# A minibinder for a DUF6881 domain-containing protein

The starting design is a helical minibinder of 84 residues that sits against strands and loops of its target, a DUF6881 domain-containing protein from Pseudomonadota. All structures and binding effects described here are predicted by computer, not measured in a laboratory.

Target: MSSYIYSKWHNSPENYPVEFYSELNNDRFETRKVEIFKDGSLGFASQKASSKTTKLGIAAVPPLNEIANQAEFDIKTITPQQFEAKWKEATEK

Starting design: SEDEKLAREVFGDKIIDVNLEDYSPEERKLALEFLSDEIISIIKSSGDDETKKKLYVKAMKFMFSRANPYQASTFRKKLKKLLQ

In silico complex, binder last:
Amino acid sequence: MSSYIYSKWHNSPENYPVEFYSELNNDRFETRKVEIFKDGSLGFASQKASSKTTKLGIAAVPPLNEIANQAEFDIKTITPQQFEAKWKEATEK
Amino acid sequence: SEDEKLAREVFGDKIIDVNLEDYSPEERKLALEFLSDEIISIIKSSGDDETKKKLYVKAMKFMFSRANPYQASTFRKKLKKLLQ
Repeated sequence: MSSYIYSKWHNSPENYPVEFYSELNNDRFETRKVEIFKDGSLGFASQKASSKTTKLGIAAVPPLNEIANQAEFDIKTITPQQFEAKWKEATEK
Repeated sequence: SEDEKLAREVFGDKIIDVNLEDYSPEERKLALEFLSDEIISIIKSSGDDETKKKLYVKAMKFMFSRANPYQASTFRKKLKKLLQ
């Protein structure tokens, strides 16, 4: 069963994403992802297709409580519907 | 890639030839920690501050291509403490 998270990276490095929408499998590996950049542009990634600069990570995403302890991030769970809406926005451009 | 060639000149084949896809999913976290520690050690032992600043940029690019943002953020904090 997939889980869905949203995170915001405060003070992300220049040219790196500022927000992430992630679909994770049971082992917490990304299966789909949307990245939002500082200029508002969107990147997306899945096993089948990806935008030019976005890739699925190859390491598991840490548990939410570990990420919540990192001051640079705001993180929360989201619904599958919230993820799909953003995914649609990123892929149907 | 050009970034890998430059990183190889600086960090050596031993670090650059680590392929995280060869590890089990569980082992990849430990492998990233190993790479992080090795890169920090190389930068720590480098000569002057100008060299360390150049290595910082290359180390961030190298690690960010292999780590998720949460792990990359942790690595960046370790690097910044090293340059203080």

The binder's helix 4 lays P69, Y70 and S73 across a surface that includes the target's aromatic W9, F20 and F73. From helix 3, F64 meets target W9 and Y16, while the binder's L20, P25 and R28 reach the target loops bearing F29 and I58. Every change below is in the binder, and each mutant is made from, and compared with, the best design so far.

## 1. Y70→Q and R76→Y

In helix 4, Y70 hydrogen-bonds to target S7 and nestles against V61, P62, I67 and F73, while R76 forms a salt bridge with target E72. What happens with glutamine and tyrosine in their places?

Prediction: Binding is reduced, and the mutant cannot be placed reliably on the target. Losing either the ring's packing or the charge pair could be responsible.

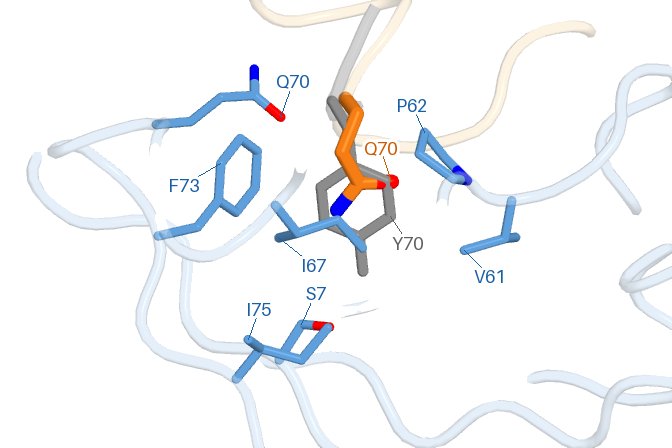
Y70→Q near target S7, V61 and F73, with the old side chain gray, the new one orange and target residues blue. Only one of the repeated predictions is pictured each time, with dashes for its possible hydrogen bonds; the discussion ignores those that don't recur across predictions.

## 2. K61→F and S65→R

In helix 3, K61 only grazes target Y16, and S65 has no lasting partner. What do a ring and a long, positive side chain do here?

Prediction: Binding is improved, and both changes are kept. F61 rests against target Y16 and hydrogen-bonds to it through the backbone. R65, though near the target's positive K33, pairs with its E35 and bonds to its T53 backbone. Either newly engaged position may supply the gain.

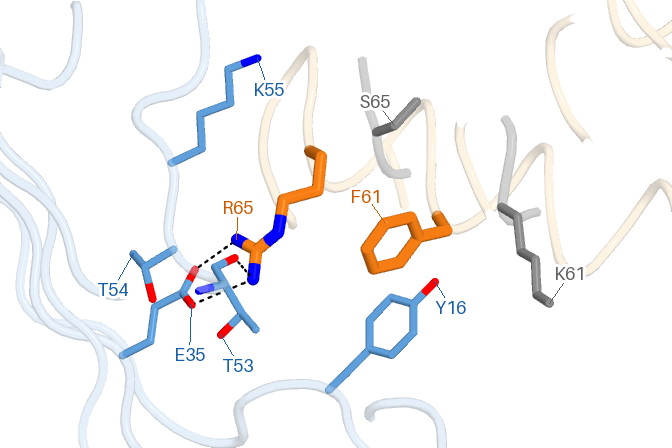
S65→R and K61→F with target Y16, E35 and T53.

## 3. L32→E and N68→E

L32 in helix 2 touches target A59, and the loop residue N68 hydrogen-bonds to the backbone of target A60. How does glutamate fare at both positions?

Prediction: Binding is greatly reduced, with no dependable arrangement of the complex. Glutamate is probably a poor substitute for a nonpolar contact or a hydrogen-bond donor, though the two effects are not separated.

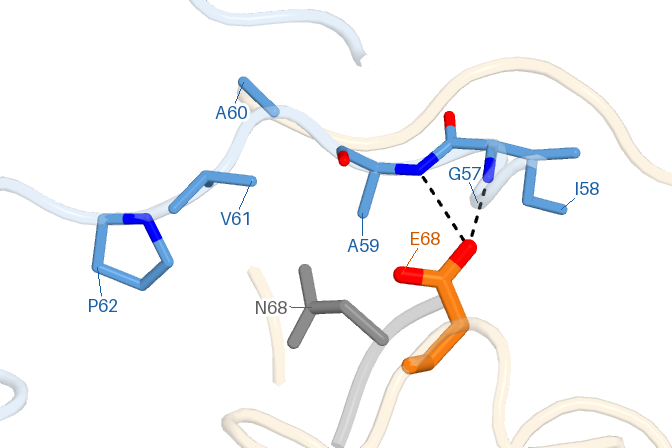
N68→E beside target A59, A60 and V61.

## 4. E21→L and S73→A

E21, in a loop, leans on target I58. S73 in helix 4 hydrogen-bonds to target E72 and touches target F73. What if both become nonpolar?

Prediction: The pair improves binding and is carried forward. L21 and A73 keep the packing, and binder D3 gains a salt bridge to target K55. A better match to hydrophobic neighbours may outweigh serine's lost hydrogen bond.

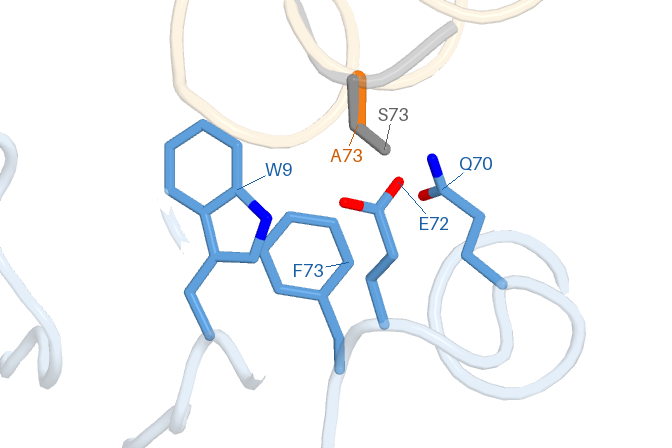
S73→A near target W9, E72 and F73.

## 5. F64→L and A67→Y

In helix 3, F64 fits against target W9, Y16, P17 and F20, while A67 skims target G57, I58 and A59. What follows from shrinking the first and enlarging the second?

Prediction: This mutant shows reduced binding. L64 reaches target W9 and Y16 but loses P17 and F20, and Y67 finds no stable partner. Poorer filling of the aromatic patch is a plausible cause.

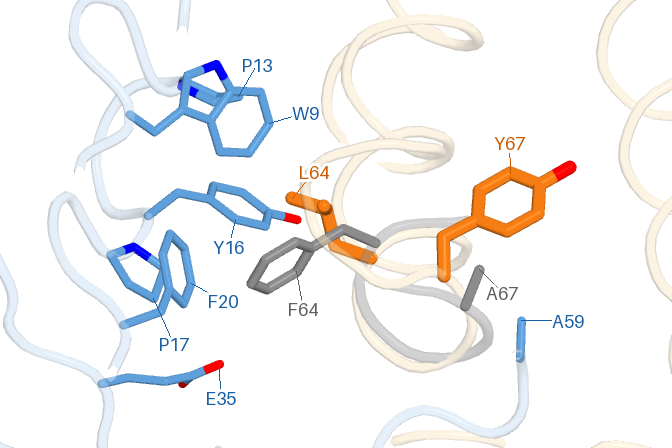
F64→L and A67→Y with target W9, Y16, P17, F20 and A59.

## 6. M60→L and A73→D

M60 in helix 3 brushes target P13 and Y16, and A73 sits against target F73. How do leucine and aspartate compare?

Prediction: Binding is sharply reduced, and the binder's position becomes uncertain. A likely suspect is aspartate's charge beside the target's aromatic F73 and acidic E72, although leucine may contribute.

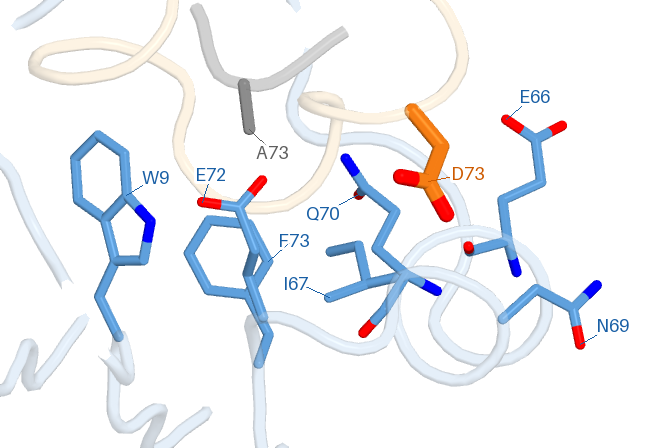
A73→D laid onto the earlier design's pose, near target W9, E72 and F73.

## 7. R65→D and R66→I

Both helix 3 arginines lie near the target's positive K55. R65 hydrogen-bonds to the backbone of target T53, and R66 shares a backbone hydrogen bond with target I58. What comes of making one acidic and the other hydrophobic?

Prediction: Together the changes reduce binding. I66 keeps the backbone bond and adds packing with target I58, but D65 loses the bond to target T53 and hardly reaches K55. That lysine pairs with binder E4 instead of D3. The lost contacts may outweigh the new ones.

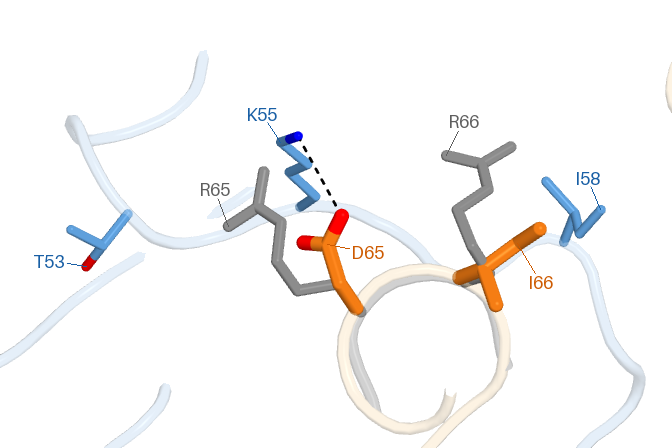
R66→I and R65→D with target T53, K55 and I58.

## 8. N68→F

N68 links the loop between helices 3 and 4 to the backbone of target A60. What does phenylalanine do there?

Prediction: This change alone greatly reduces binding and leaves no trustworthy placement. The ring is bulkier and cannot make asparagine's hydrogen bond. As with mutant 3, the result suggests that this spot needs a compact donor.

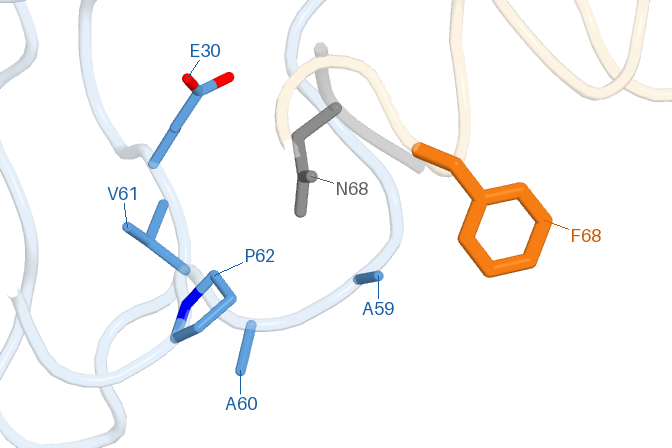
N68→F beside target A59, A60 and V61.

## 9. Y70→W

Y70 combines a hydrogen bond to target S7 with broad hydrophobic packing. How does a larger aromatic side chain fare?

Prediction: Binding is strongly reduced, and no clear binding mode emerges. Tryptophan has a different outline and lacks the hydroxyl, so aromatic character alone appears insufficient.

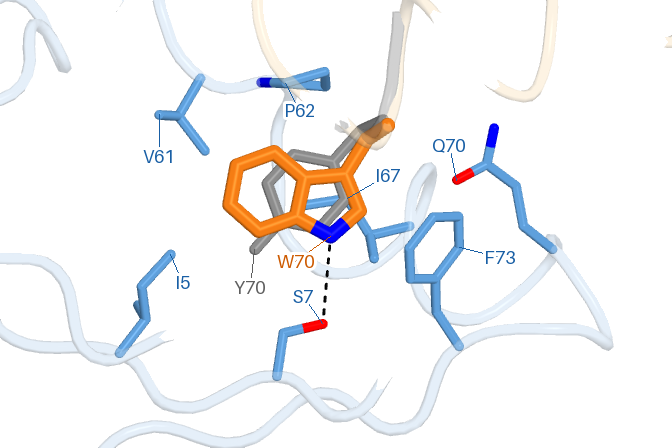
Y70→W among target S7, V61, P62, I67 and F73.

## 10. R66→F and Y70→I

R66 holds target I58 backbone to backbone, and Y70 spans the surface from target S7 to P62. What if they become phenylalanine and isoleucine?

Prediction: The result is greatly reduced binding, with a complex too uncertain to interpret. F66 is not tested alone, but glutamine, tryptophan and isoleucine at position 70 all accompany losses, suggesting a specific fit for tyrosine.

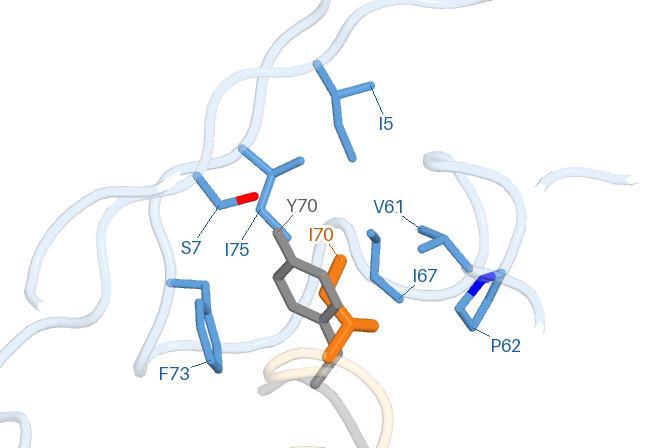
Y70→I among target S7, V61, I67 and F73.

## 11. F64→H and P69→W

F64 and P69 both press against target W9 and F20, and P69, at the start of helix 4, also meets target F73. What is the effect of histidine and tryptophan?

Prediction: Binding is reduced by a wide margin, and the binder finds no definite seat. Histidine may be too polar for this patch, tryptophan too large for proline's space, or both.

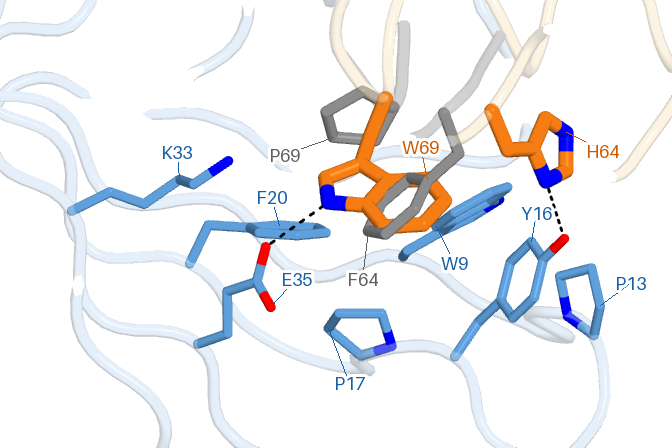
P69→W and F64→H with target W9, Y16 and F20.

## 12. R28→V and R76→Y

R28 in helix 2 lies along target F29 and I58, while R76 touches target P13 and pairs with E72. What happens when valine and tyrosine replace these arginines?

Prediction: Binding is reduced, and the binder shifts. V28 loses regular contact with the target. Y76 still touches target P13, but the salt bridge to E72 passes to binder K77. Arginine's reach may matter at either position.

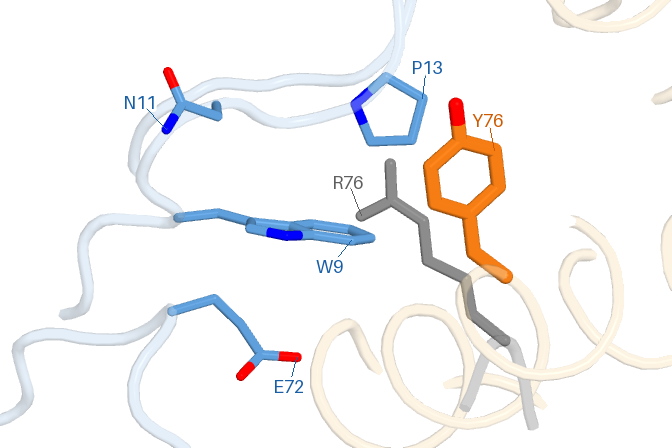
R76→Y near target P13 and E72.

## 13. R66→I

R66 bonds to the backbone of target I58 and lies near the like-charged target K55. What does isoleucine do when R65 stays in place?

Prediction: Binding is improved, making this the best design so far. I66 retains the backbone bond and packs against target I58, while binder A67 and N68 gain hydrogen bonds to the same loop's backbone. Added packing and less repulsion probably help. By comparison, the loss in mutant 7 traces to R65→D.

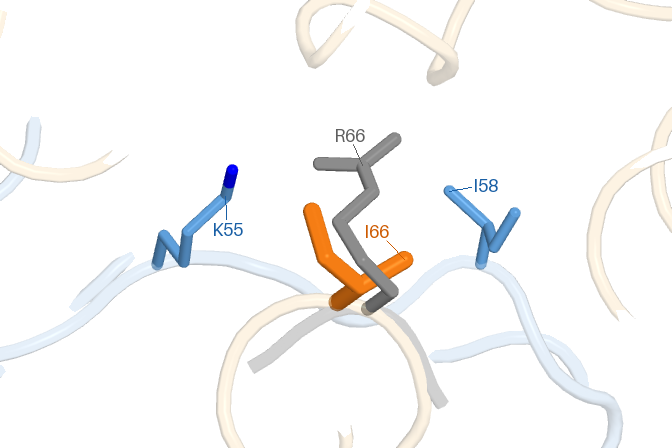
R66→I with target K55 and I58.

## 14. F64→N

F64 covers target W9, Y16, P17 and F20. How does a small, polar amide behave in its place?

Prediction: Binding is severely reduced. N64 keeps only target Y16, and some contacts elsewhere disappear, including binder R28 with target F29. This single change suggests that covering the aromatic patch supports the wider interface.

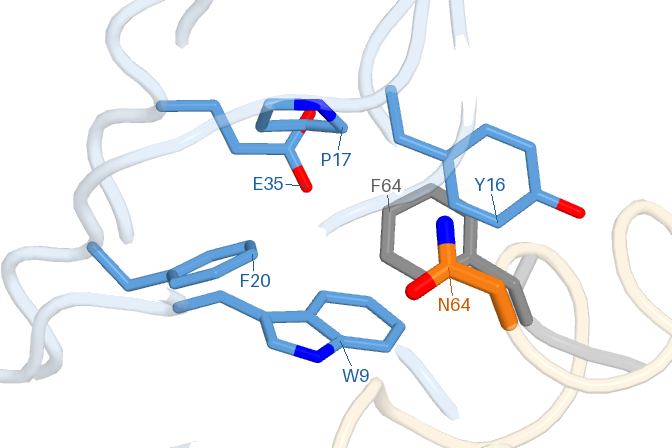
F64→N facing target W9, Y16, P17 and F20.

## 15. F64→V and I66→T

F64 occupies the aromatic patch, and I66 rests on target I58. What do the smaller, branched valine and threonine bring?

Prediction: They greatly reduce binding. T66 preserves the contacts with target I58, whereas V64 touches target W9 and Y16 but misses P17 and F20. As with leucine, being hydrophobic seems not to make up for the missing ring, though threonine may share the blame.

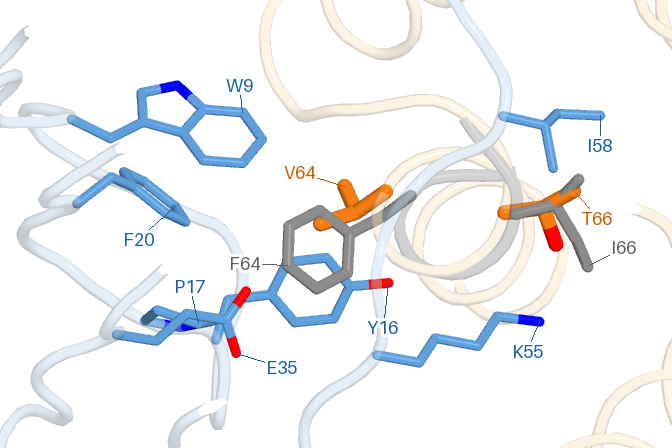
F64→V and I66→T with target W9, Y16, F20 and I58.

## 16. M60→T and A67→S

Both helix 3 residues use their backbones for hydrogen bonds, M60 to target Y16 and A67 to target I58. What if each carries a small hydroxyl side chain?

Prediction: Binding is improved, and both changes stay. T60 keeps its bond, while S67 loses its own and only brushes the target. Elsewhere, binder Y70, A73 and R76 gain packing with target I75, W9 and P13, respectively, though I66 loses its packing with target I58. The contacts at the changed positions do not explain the gain.

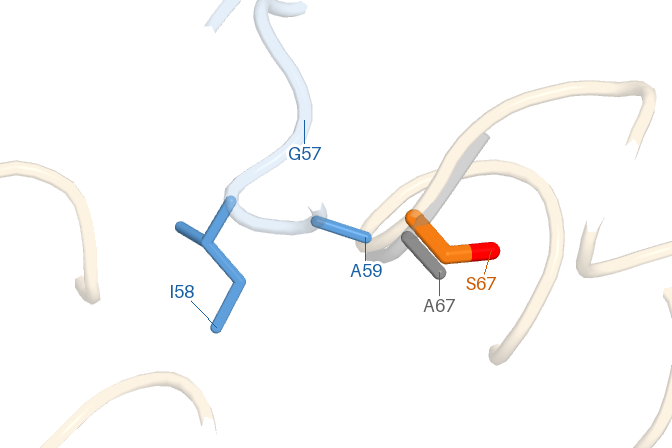
A67→S beside target G57, I58 and A59.

## 17. F61→E

F61 meets target Y16 through both packing and a backbone hydrogen bond. How does glutamate compare?

Prediction: With glutamate, binding is reduced. The backbone bond survives, but the packing disappears, as does binder T60's bond to target Y16. A nonpolar ring appears to suit this tyrosine better than a charged group does.

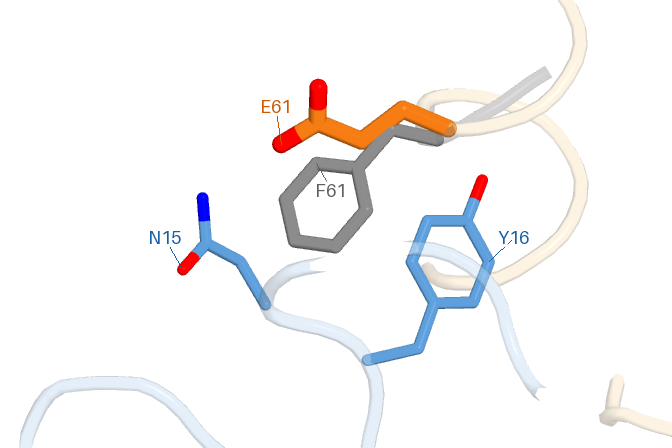
F61→E near target N15 and Y16.

## 18. L20→F and R76→V

The loop residue L20 touches target I58, and R76 now rests on target P13 and hydrogen-bonds to Y16. What follows with phenylalanine and valine?

Prediction: Binding is reduced, so neither change is kept. F20 still meets target I58, but V76 makes no lasting contact. The loss of arginine's reach is the likelier cause, although it is not isolated.

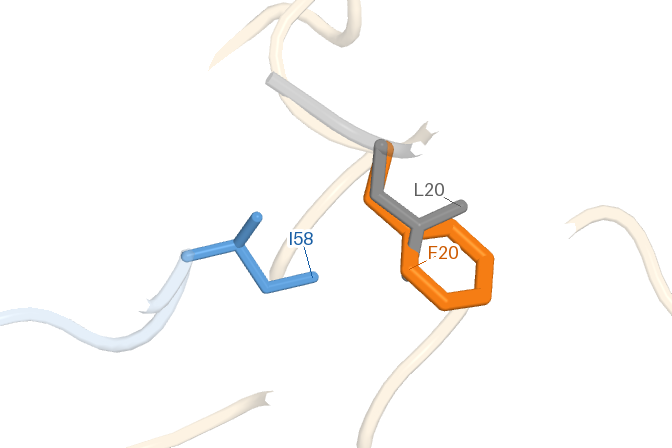
L20→F beside target I58.

## What does this target want from a binder?

The best design overall is mutant 16, whose predicted binding is greatly improved over the start. It carries E21→L, M60→T, K61→F, S65→R, R66→I, A67→S and S73→A.

Final design: SEDEKLAREVFGDKIIDVNLLDYSPEERKLALEFLSDEIISIIKSSGDDETKKKLYVKATFFMFRISNPYQAATFRKKLKKLLQ

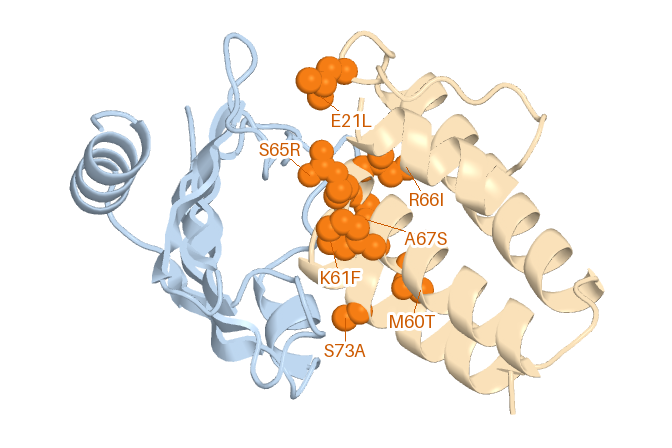
The final complex, with the target pale blue, the binder pale orange and side chains that differ from the start as orange spheres.

The predictions favor a closely fitted hydrophobic core. Phenylalanine at binder position 64 covers target W9, Y16, P17 and F20, and tyrosine at 70 bonds to target S7 amid nonpolar neighbours. The binder's compact P69 and A73 lie against target W9 and F73, while its N68 hydrogen-bonds to the backbone of target A59 and A60.

Around that core, they favor a ring at 61 against target Y16, arginine at 65 reaching the backbone of target T53, and isoleucine rather than arginine at 66, near target K55 and I58. Long arginines at 28 and 76 and leucines at 21 and 32 also appear useful, though that evidence comes from paired changes.

The predictions argue against shrinking F64, replacing Y70 or N68, and placing an acid at 61 or 65. Less certainly, they also disfavor bulk at 69 and an acid at 32 or 73.